The target was the Knr4/Smi1-like domain-containing protein from Spirilliplanes yamanashiensis.

Target sequence: MTLTINGMRLPDILVEAIRSGTWRAPERAEIYVEVFGEPADVPEFYDERMMRRENDGWDSVSVDDYACVPQEPGNLGVDLDRSVIIAGLGPDMPVVLDYRQSLESPRVLYLAGNHPHWVEVASDIEDLFDKLGIR

Starting minibinder sequence: PPRTDRELFRRVRRFARELFRELGVGDEELFYAALVELRREWAPFRELEYSGASDEEIDAAARAFFRRFLRRAQ

In silico complex, binder last:
């Protein structure tokens, strides 16, 4: 019952949701503004196959294009080697698990804004599920 | 196999950077506004990729898209 992507073990509750099909983009459009701070364009919550594909090559993307270095107070940054893309709100609008603080309970970040920066949208995957209404 | 939306979008974004530079458009806010519009009108690009369109065909569609965007912004 273990799923590892980019060397990071996914939380068991997320793996269960992926395999049961309950990890899917909410249909209520307003929820994306409520949780992520902006509307989704083409939201996609990846199944296992797509999640592996989305993470293929993630460690080699442009540090500058993805605001990886937290130079400003509003940008938490991202460590490409300690993160896993789990969803997107549209093309190039990634939602990631961030393992920098905990390998067991990664927090959830989103690449927000027209001037892209990483913001925390949930303290862990259970908090994200509560906010999205995923059971 | 078709590229993911993220991979394809990144190619089209790189194309847009070159095009804006070529046209002398340096307004960063306008560039990001173009990307917002690209996300909203993304389906034709995914259809091109899914149908096996060449990179040249995709770049031509991107050029048409961004030229249309810039005309509207005047």
């Amino acid at each position: 019952m273990t799923l590892t992507i980019n060397g990071m073990r996914l939380p068991d509750i997320l793996v269960e949701a992926i395999r049961s099909g309950t990890w899917r983009a909410p249909e209520r459009a307003e929820i994306y503004v409520e949780v992520f701070g902006e509307p989704a364009d083409v939201p996609e919550f990846y199944d296992e196959r797509m999640m592996r594909r989305e993470n293929d090559g993630w460690d080699s993307v442009s540090v500058d294009d993805y605001a990886c270095v937290p130079q400003e107070p509003g940008n938490l940054g991202v460590d490409l080697d300690r993160s896993v893309i789990i969803a997107g709100l549209g093309p190039d609008m990634p939602v990631v698990l961030d393992y920098r603080q905990s390998l067991e309970s990664p927090r959830v970040l989103y690449l927000a804004g027209n001037h892209p920066h990483w913001v925390e949208v949930a303290s862990d995957i259970e908090d994200l599920f509560d906010k999205l209404g995923i059971r | 196999p078709p590229r993911t939306d993220r991979e394809l979008f990144r190619r089209v974004r790189r194309f847009a950077r070159e095009l804006f530079r070529e046209l002398g458009v340096g307004d960063e806010e306008l560039f990001y506004a173009a990307l917002v519009e690209l996300r909203r009108e993304w389906a034709p690009f995914r259809e091109l990729e899914y149908s096996g369109a060449s990179d040249e065909e995709i770049d031509a569609a991107a050029r048409a898209f961004f030229r249309r965007f810039l005309r509207r912004a005047q």

All structures and binding effects here came from a prediction model and are presumably reasonable estimates, but none was measured.

The first variant combined Tyr32→Trp and Val36→Lys in the binder's second helix. Tyr32 had rested against the target's Asn114, His115 and Pro116, and Val36 against Asn114. Predicted affinity was essentially unchanged, and the starting design was kept. Both new side chains had the same partners as the old, suggesting that this loop could accommodate larger residues.

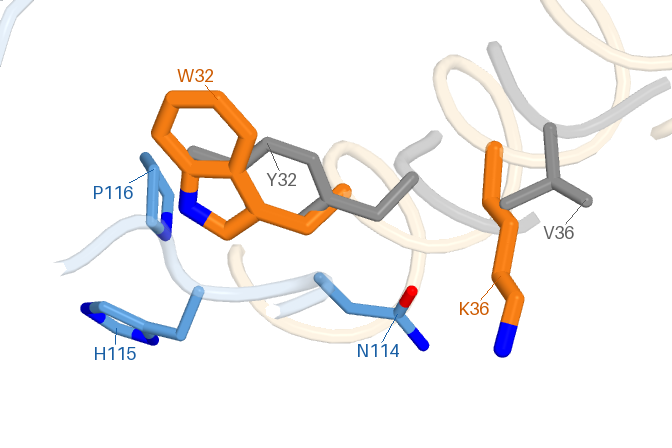
Tyr32→Trp and Val36→Lys beside target Asn114, His115 and Pro116, with old side chains gray, new ones orange and target residues blue. Dashes in these pictures mark polar contacts in a single prediction; the text goes by what most predictions agree on, which may be fewer bonds.

Arg6→Lys changed a first-helix residue that had both a salt bridge to target Glu54 and a hydrogen bond to its backbone. Predicted affinity decreased, and the binder could not be placed reliably. Lysine kept the charge, so the difference may have been arginine's guanidinium group, which can donate hydrogen bonds in several directions.

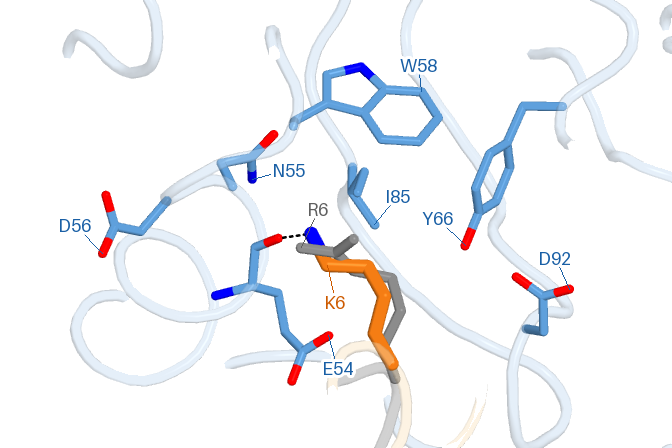
Arg6→Lys with target residues including Glu54, Asp56, Trp58 and Tyr66.

Phe9→Met replaced a ring that lay against the target's Pro91 and Asp92. Predicted affinity was lower, and the binding position became uncertain. Aromatic rings pack well on proline, and flexible methionine was probably a poor stand-in.

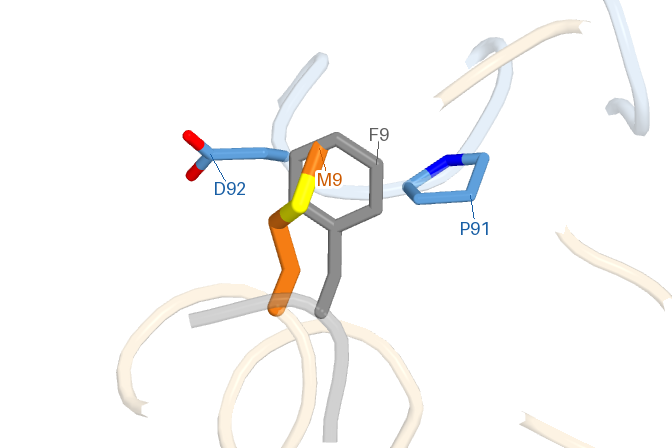
Phe9→Met next to target Pro91 and Asp92.

Thr4→Glu altered the binder's N-terminal loop, where the threonine touched target Arg53 and Glu54. This lowered predicted affinity and left no dependable model of the complex. Repulsion from Glu54 may have outweighed any attraction to Arg53.

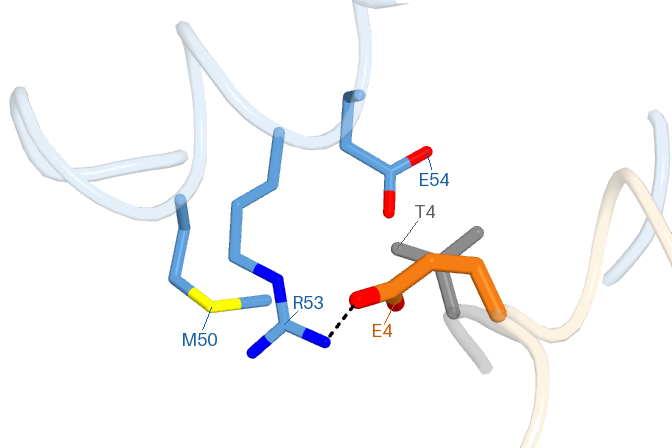
Thr4→Glu near target Met50, Arg53 and Glu54.

Phe9→Gly removed the side chain covering target Pro91 and Asp92 altogether. Predicted affinity decreased, with no well-defined binding mode. Glycine offered no replacement packing surface and may also have loosened the helix.

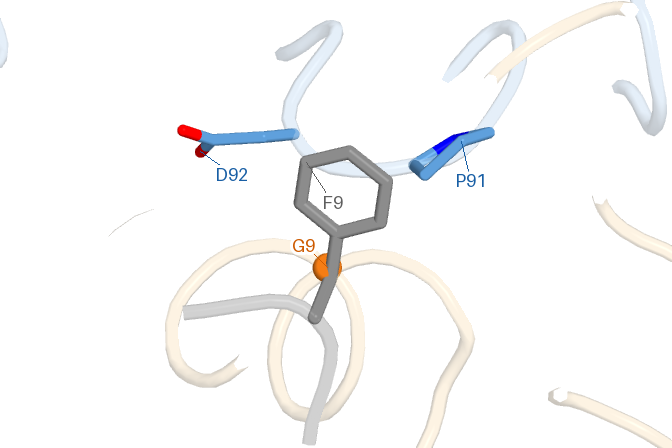
Phe9→Gly beside target Pro91 and Asp92.

Arg6→Val put a short hydrophobic residue in place of the arginine bonded to target Glu54. Predicted affinity was much lower, and the binder's placement was unreliable. Valine lacked both the charge and the hydrogen-bond donors, which would explain a steeper loss than with lysine.

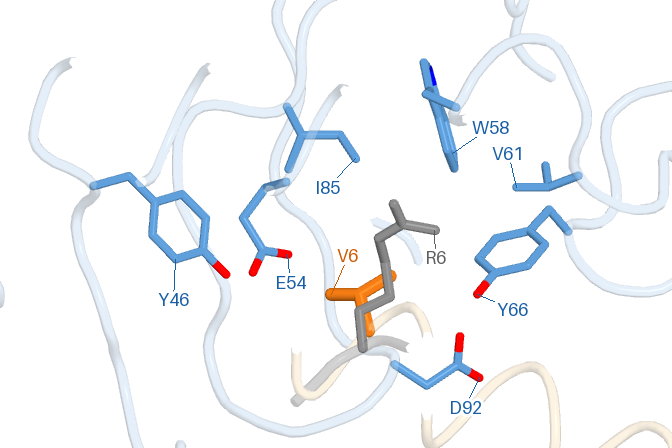
Arg6→Val with target residues including Glu54, Trp58, Val61 and Ile85.

Arg13→Ile, further along the first helix, replaced a residue that formed salt bridges with target Asp65 and Asp92. Predicted affinity stayed about level, so the starting design remained the best design so far. Ile13 made no consistent contact with the target, and the contacts did not explain why losing both bridges cost so little.

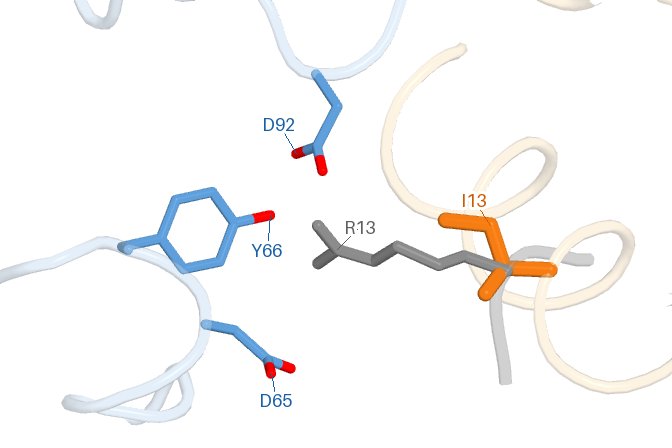
Arg13→Ile near target Asp65, Tyr66 and Asp92.

Phe9→Met was then paired with Arg39→Val. Both original residues touched target Pro91, with Phe9 also meeting Asp92 and second-helix Arg39 meeting Met93. Predicted affinity decreased sharply, and no trustworthy complex emerged. The loss exceeded that from Phe9→Met alone, suggesting that shortening Arg39 did further harm.

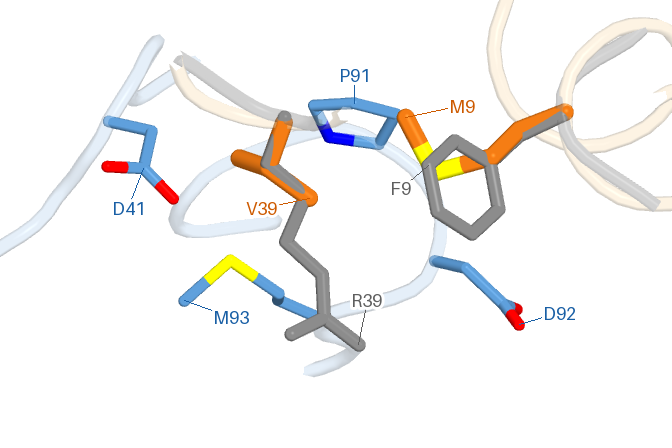
Phe9→Met and Arg39→Val, laid onto the earlier design's pose, with target Asp41, Pro91, Asp92 and Met93.

Arg10→Asn shortened a first-helix residue that had paired with target Asp65 and leaned on Tyr66. Predicted affinity increased greatly, making this the best design so far and the basis for what followed. Asn10 still lay against Tyr66 and now hydrogen-bonded to it, while the binder's Arg17 picked up a salt bridge to Asp65. The compact amide probably fitted better here, with Asp65 served just as well from further along the helix.

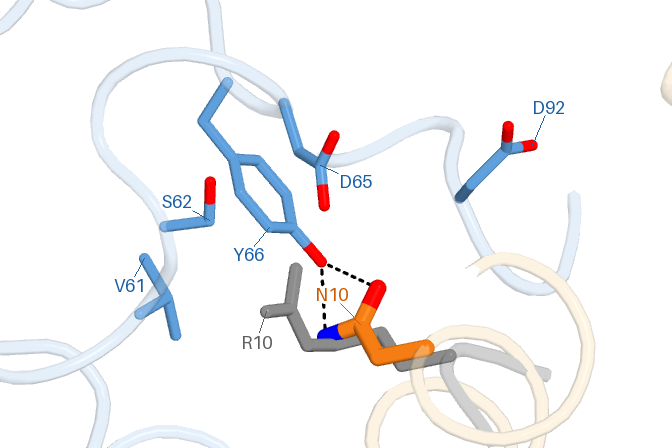
Arg10→Asn among target Val61, Ser62, Asp65, Tyr66 and Asp92.

Arg39→His replaced a side chain that now formed a salt bridge with target Asp41 while lying across Pro91 and Met93. Predicted affinity was far lower, and the model did not settle on a convincing placement. Histidine, shorter and mostly neutral, presumably could not combine that packing with an ion pair.

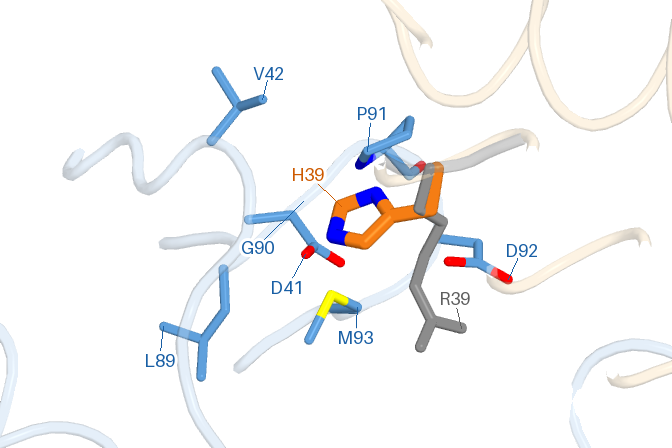
Arg39→His, laid onto the earlier design's pose, with target residues including Asp41, Pro91 and Met93.

Arg13→Leu tested the salt bridges to target Asp65 and Asp92 with Asn10 in place. Predicted affinity decreased steeply. Leu13 only grazed Asp65, and the binder's Glu29 lost a hydrogen bond to target His115. Since isoleucine had been tolerated earlier, the bridges may have mattered more in this design, although the two side chains also differ in shape.

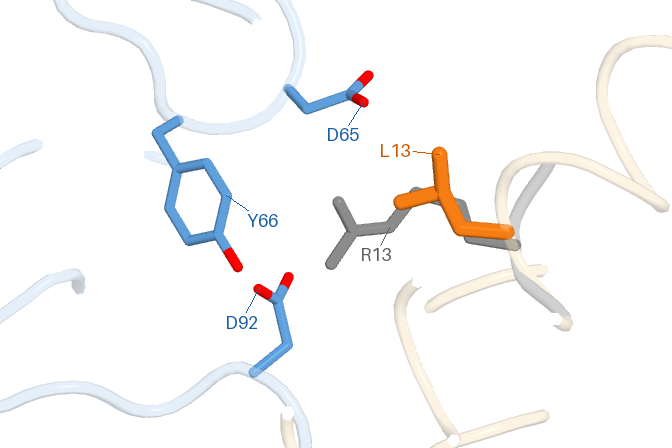
Arg13→Leu beside target Asp65, Tyr66 and Asp92.

Arg3→Gln and Glu29→Tyr came together. Arg3, in the N-terminal loop, only brushed target Arg53, whereas second-helix Glu29 hydrogen-bonded to His115. Predicted affinity was lower. Gln3 stayed peripheral, but the binder shifted, bringing Tyr29 against target Pro70 and moving Tyr32 off His115 and onto Val69. Losing the His115 contacts was a plausible cause, though neither substitution was tried alone.

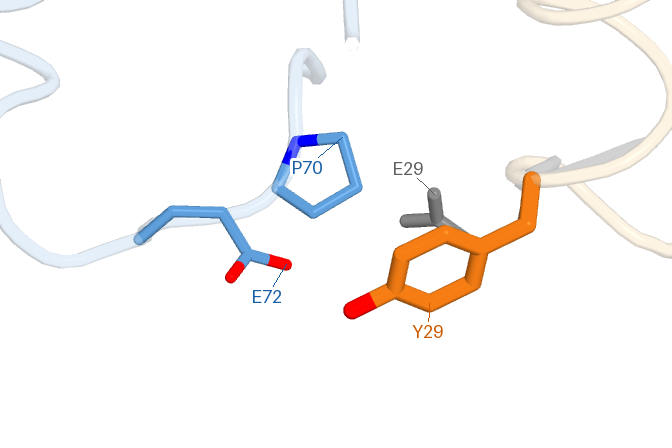
Glu29→Tyr near target Pro70 and Glu72, with the old binder laid onto the new pose.

Arg17→Phe with Arg39→His replaced the binder's partners for target Asp65 and Asp41, the latter also covering Pro91 and Met93. A large decrease in predicted affinity followed. The binder docked differently, with His39 bonded to the backbone of target Arg100 and touching Gln101 and Leu103, while Phe17 found no lasting partner. Arg39→His had been very costly by itself, so the share due to Phe17 was unclear.

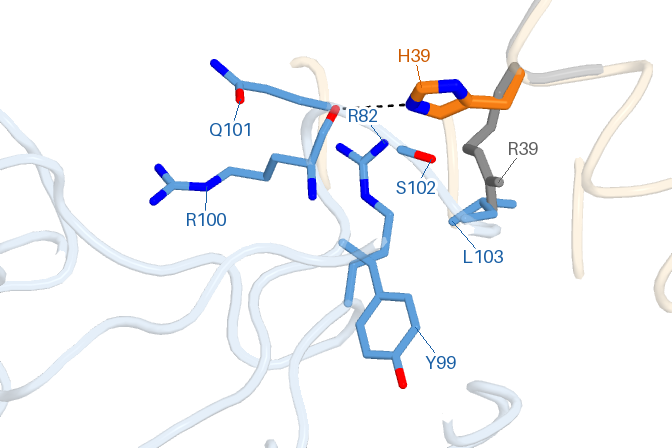
Arg39→His near target Arg100, Gln101 and Leu103, with the old binder laid onto the new pose.

Val36→Arg was combined with Arg63→Asp. Val36 touched target Asn114, while Arg63, in the binder's third helix, had no regular target contact. Predicted affinity increased, and this became the best design so far, carrying both substitutions forward with Asn10. Arg36 lay against Asn114, and Asp63 stayed out of the interface. Elsewhere, the binder's Arg13 gained a hydrogen bond to Tyr66 and Arg6 lost its salt bridge to Glu54. A long polar side chain may have suited Asn114, but the earlier variant containing Lys36 had gained nothing, and neither substitution could be credited alone.

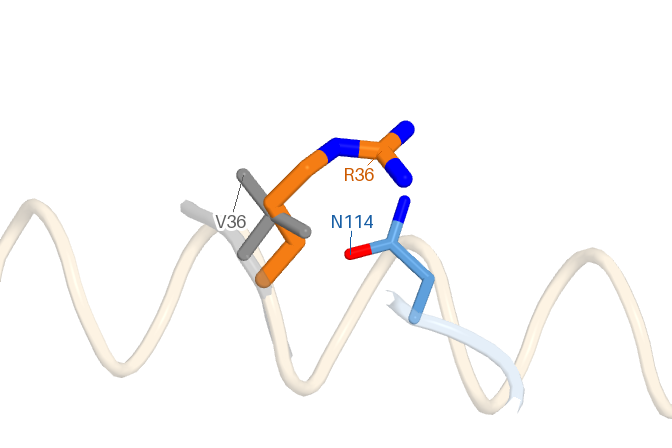
Val36→Arg next to target Asn114.

Phe9→Val placed a small branched residue where the ring met target Pro91 and Asp92. Predicted affinity was markedly lower. Val9 still reached both residues, but the binder's Asp5 lost contact with Pro91. Together with the methionine and glycine results, this suggested that a broad, flat face mattered more than mere contact.

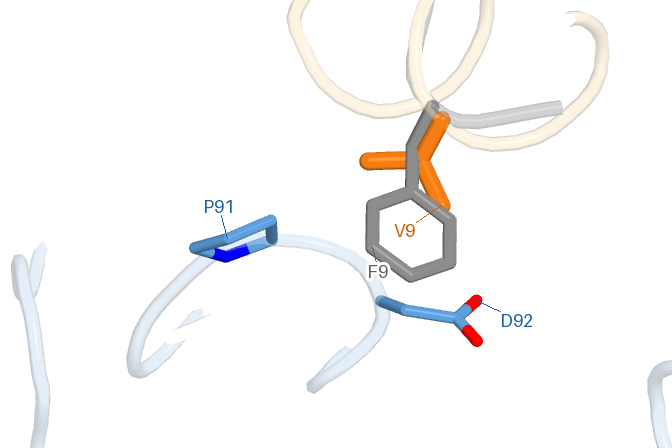
Phe9→Val beside target Pro91 and Asp92.

Arg39→Phe exchanged a residue that packed across target Pro91 and Met93 and, in this design, paired with Asp92. Predicted affinity decreased heavily, and the binding geometry was left in doubt. As with valine and histidine, the likely shortfall was a long, positively charged side chain able to reach a nearby aspartate.

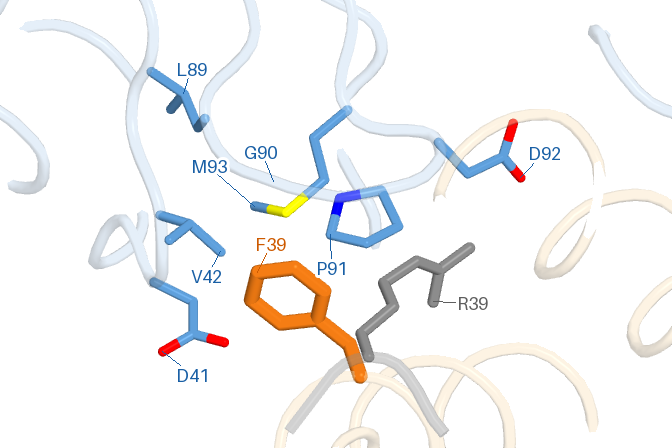
Arg39→Phe with target residues including Asp41, Pro91, Asp92 and Met93.

Arg3→Glu and Arg13→His were made together. Arg3 skimmed target Arg53, while Arg13 bridged Asp65 and Asp92 and hydrogen-bonded to Tyr66. Predicted affinity was much lower. Glu3 remained marginal, and His13 scarcely reached either aspartate. The binder's Arg17 lost its bridge to Asp65, and Arg6 traded contacts with Asp56 and Trp58 for Ile85 and a renewed Glu54 salt bridge. Weaker pairing with the aspartates was the likelier cause, echoing Leu13, but Glu3 could have contributed.

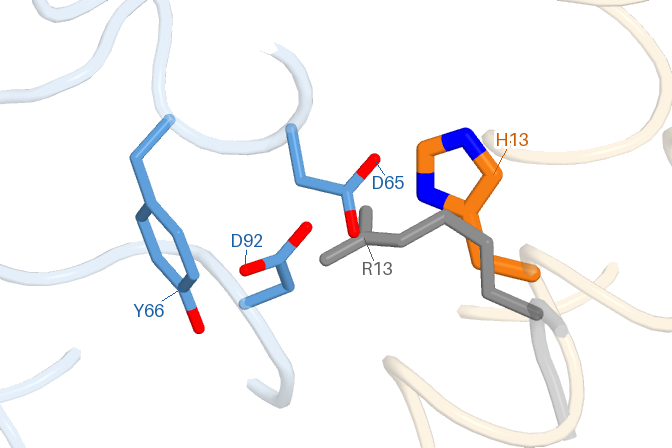
Arg13→His near target Asp65, Tyr66 and Asp92.

Ala43→Leu enlarged a second-helix residue that had made no sustained contact with the target. Predicted affinity was higher, and the substitution was kept. Leu43 packed against target Val42, and the binder's neighboring Trp42 now touched that valine too. The pair probably buried a hydrophobic spot that alanine had been too short to cover.

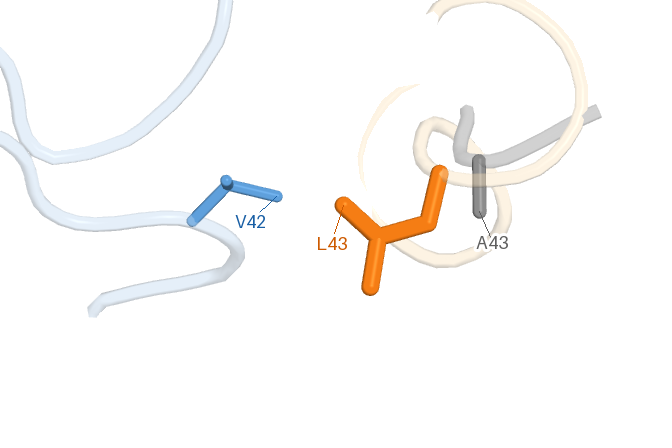
Ala43→Leu beside target Val42.

That variant was the best overall, carrying Arg10→Asn, Val36→Arg, Ala43→Leu and Arg63→Asp. Its predicted affinity was far higher than the starting design's. In its confidently modelled interface, Arg36 hydrogen-bonded to target Asn114, Arg6 paired with Glu54, and the binder's Arg46 formed a salt bridge with Glu44.

Final minibinder sequence: PPRTDRELFNRVRRFARELFRELGVGDEELFYAALRELRREWLPFRELEYSGASDEEIDAAADAFFRRFLRRAQ

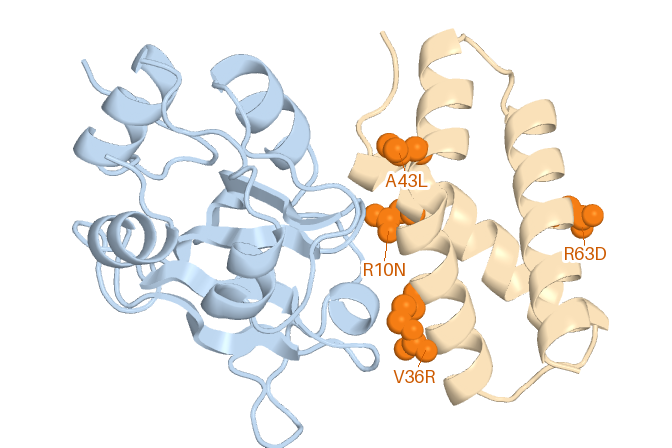
The whole final complex, with the target pale blue, the binder pale orange and side chains that differ from the start as orange spheres.

Overall, the predictions favored a binder that covered the target's Pro91 and met the surrounding acidic residues with arginines. On the first helix, that meant arginine at 6 for Glu54 and the nearby backbone, phenylalanine at 9 for Pro91, and a compact asparagine at 10 for Tyr66. Arginine at 13 for Asp65 and Asp92 appeared important once Asn10 was present, and Arg17 also paired with Asp65, though it was never tested alone. On the second helix, they favored arginine at 39 across Pro91 and Met93 and a hydrophobic leucine at 43 for Val42. The target's Asn114 and His115 were met by binder Glu29, an aromatic residue at 32 and Arg36, with less certain individual contributions.

The predictions argued against smaller or non-aromatic residues at binder position 9, glutamate at 4, and replacing Arg6 or Arg39, even with lysine in the case of Arg6. Yet a salt bridge did not always mark the best residue, since the largest predicted gain came from exchanging Arg10 for a shorter, neutral hydrogen-bonding partner.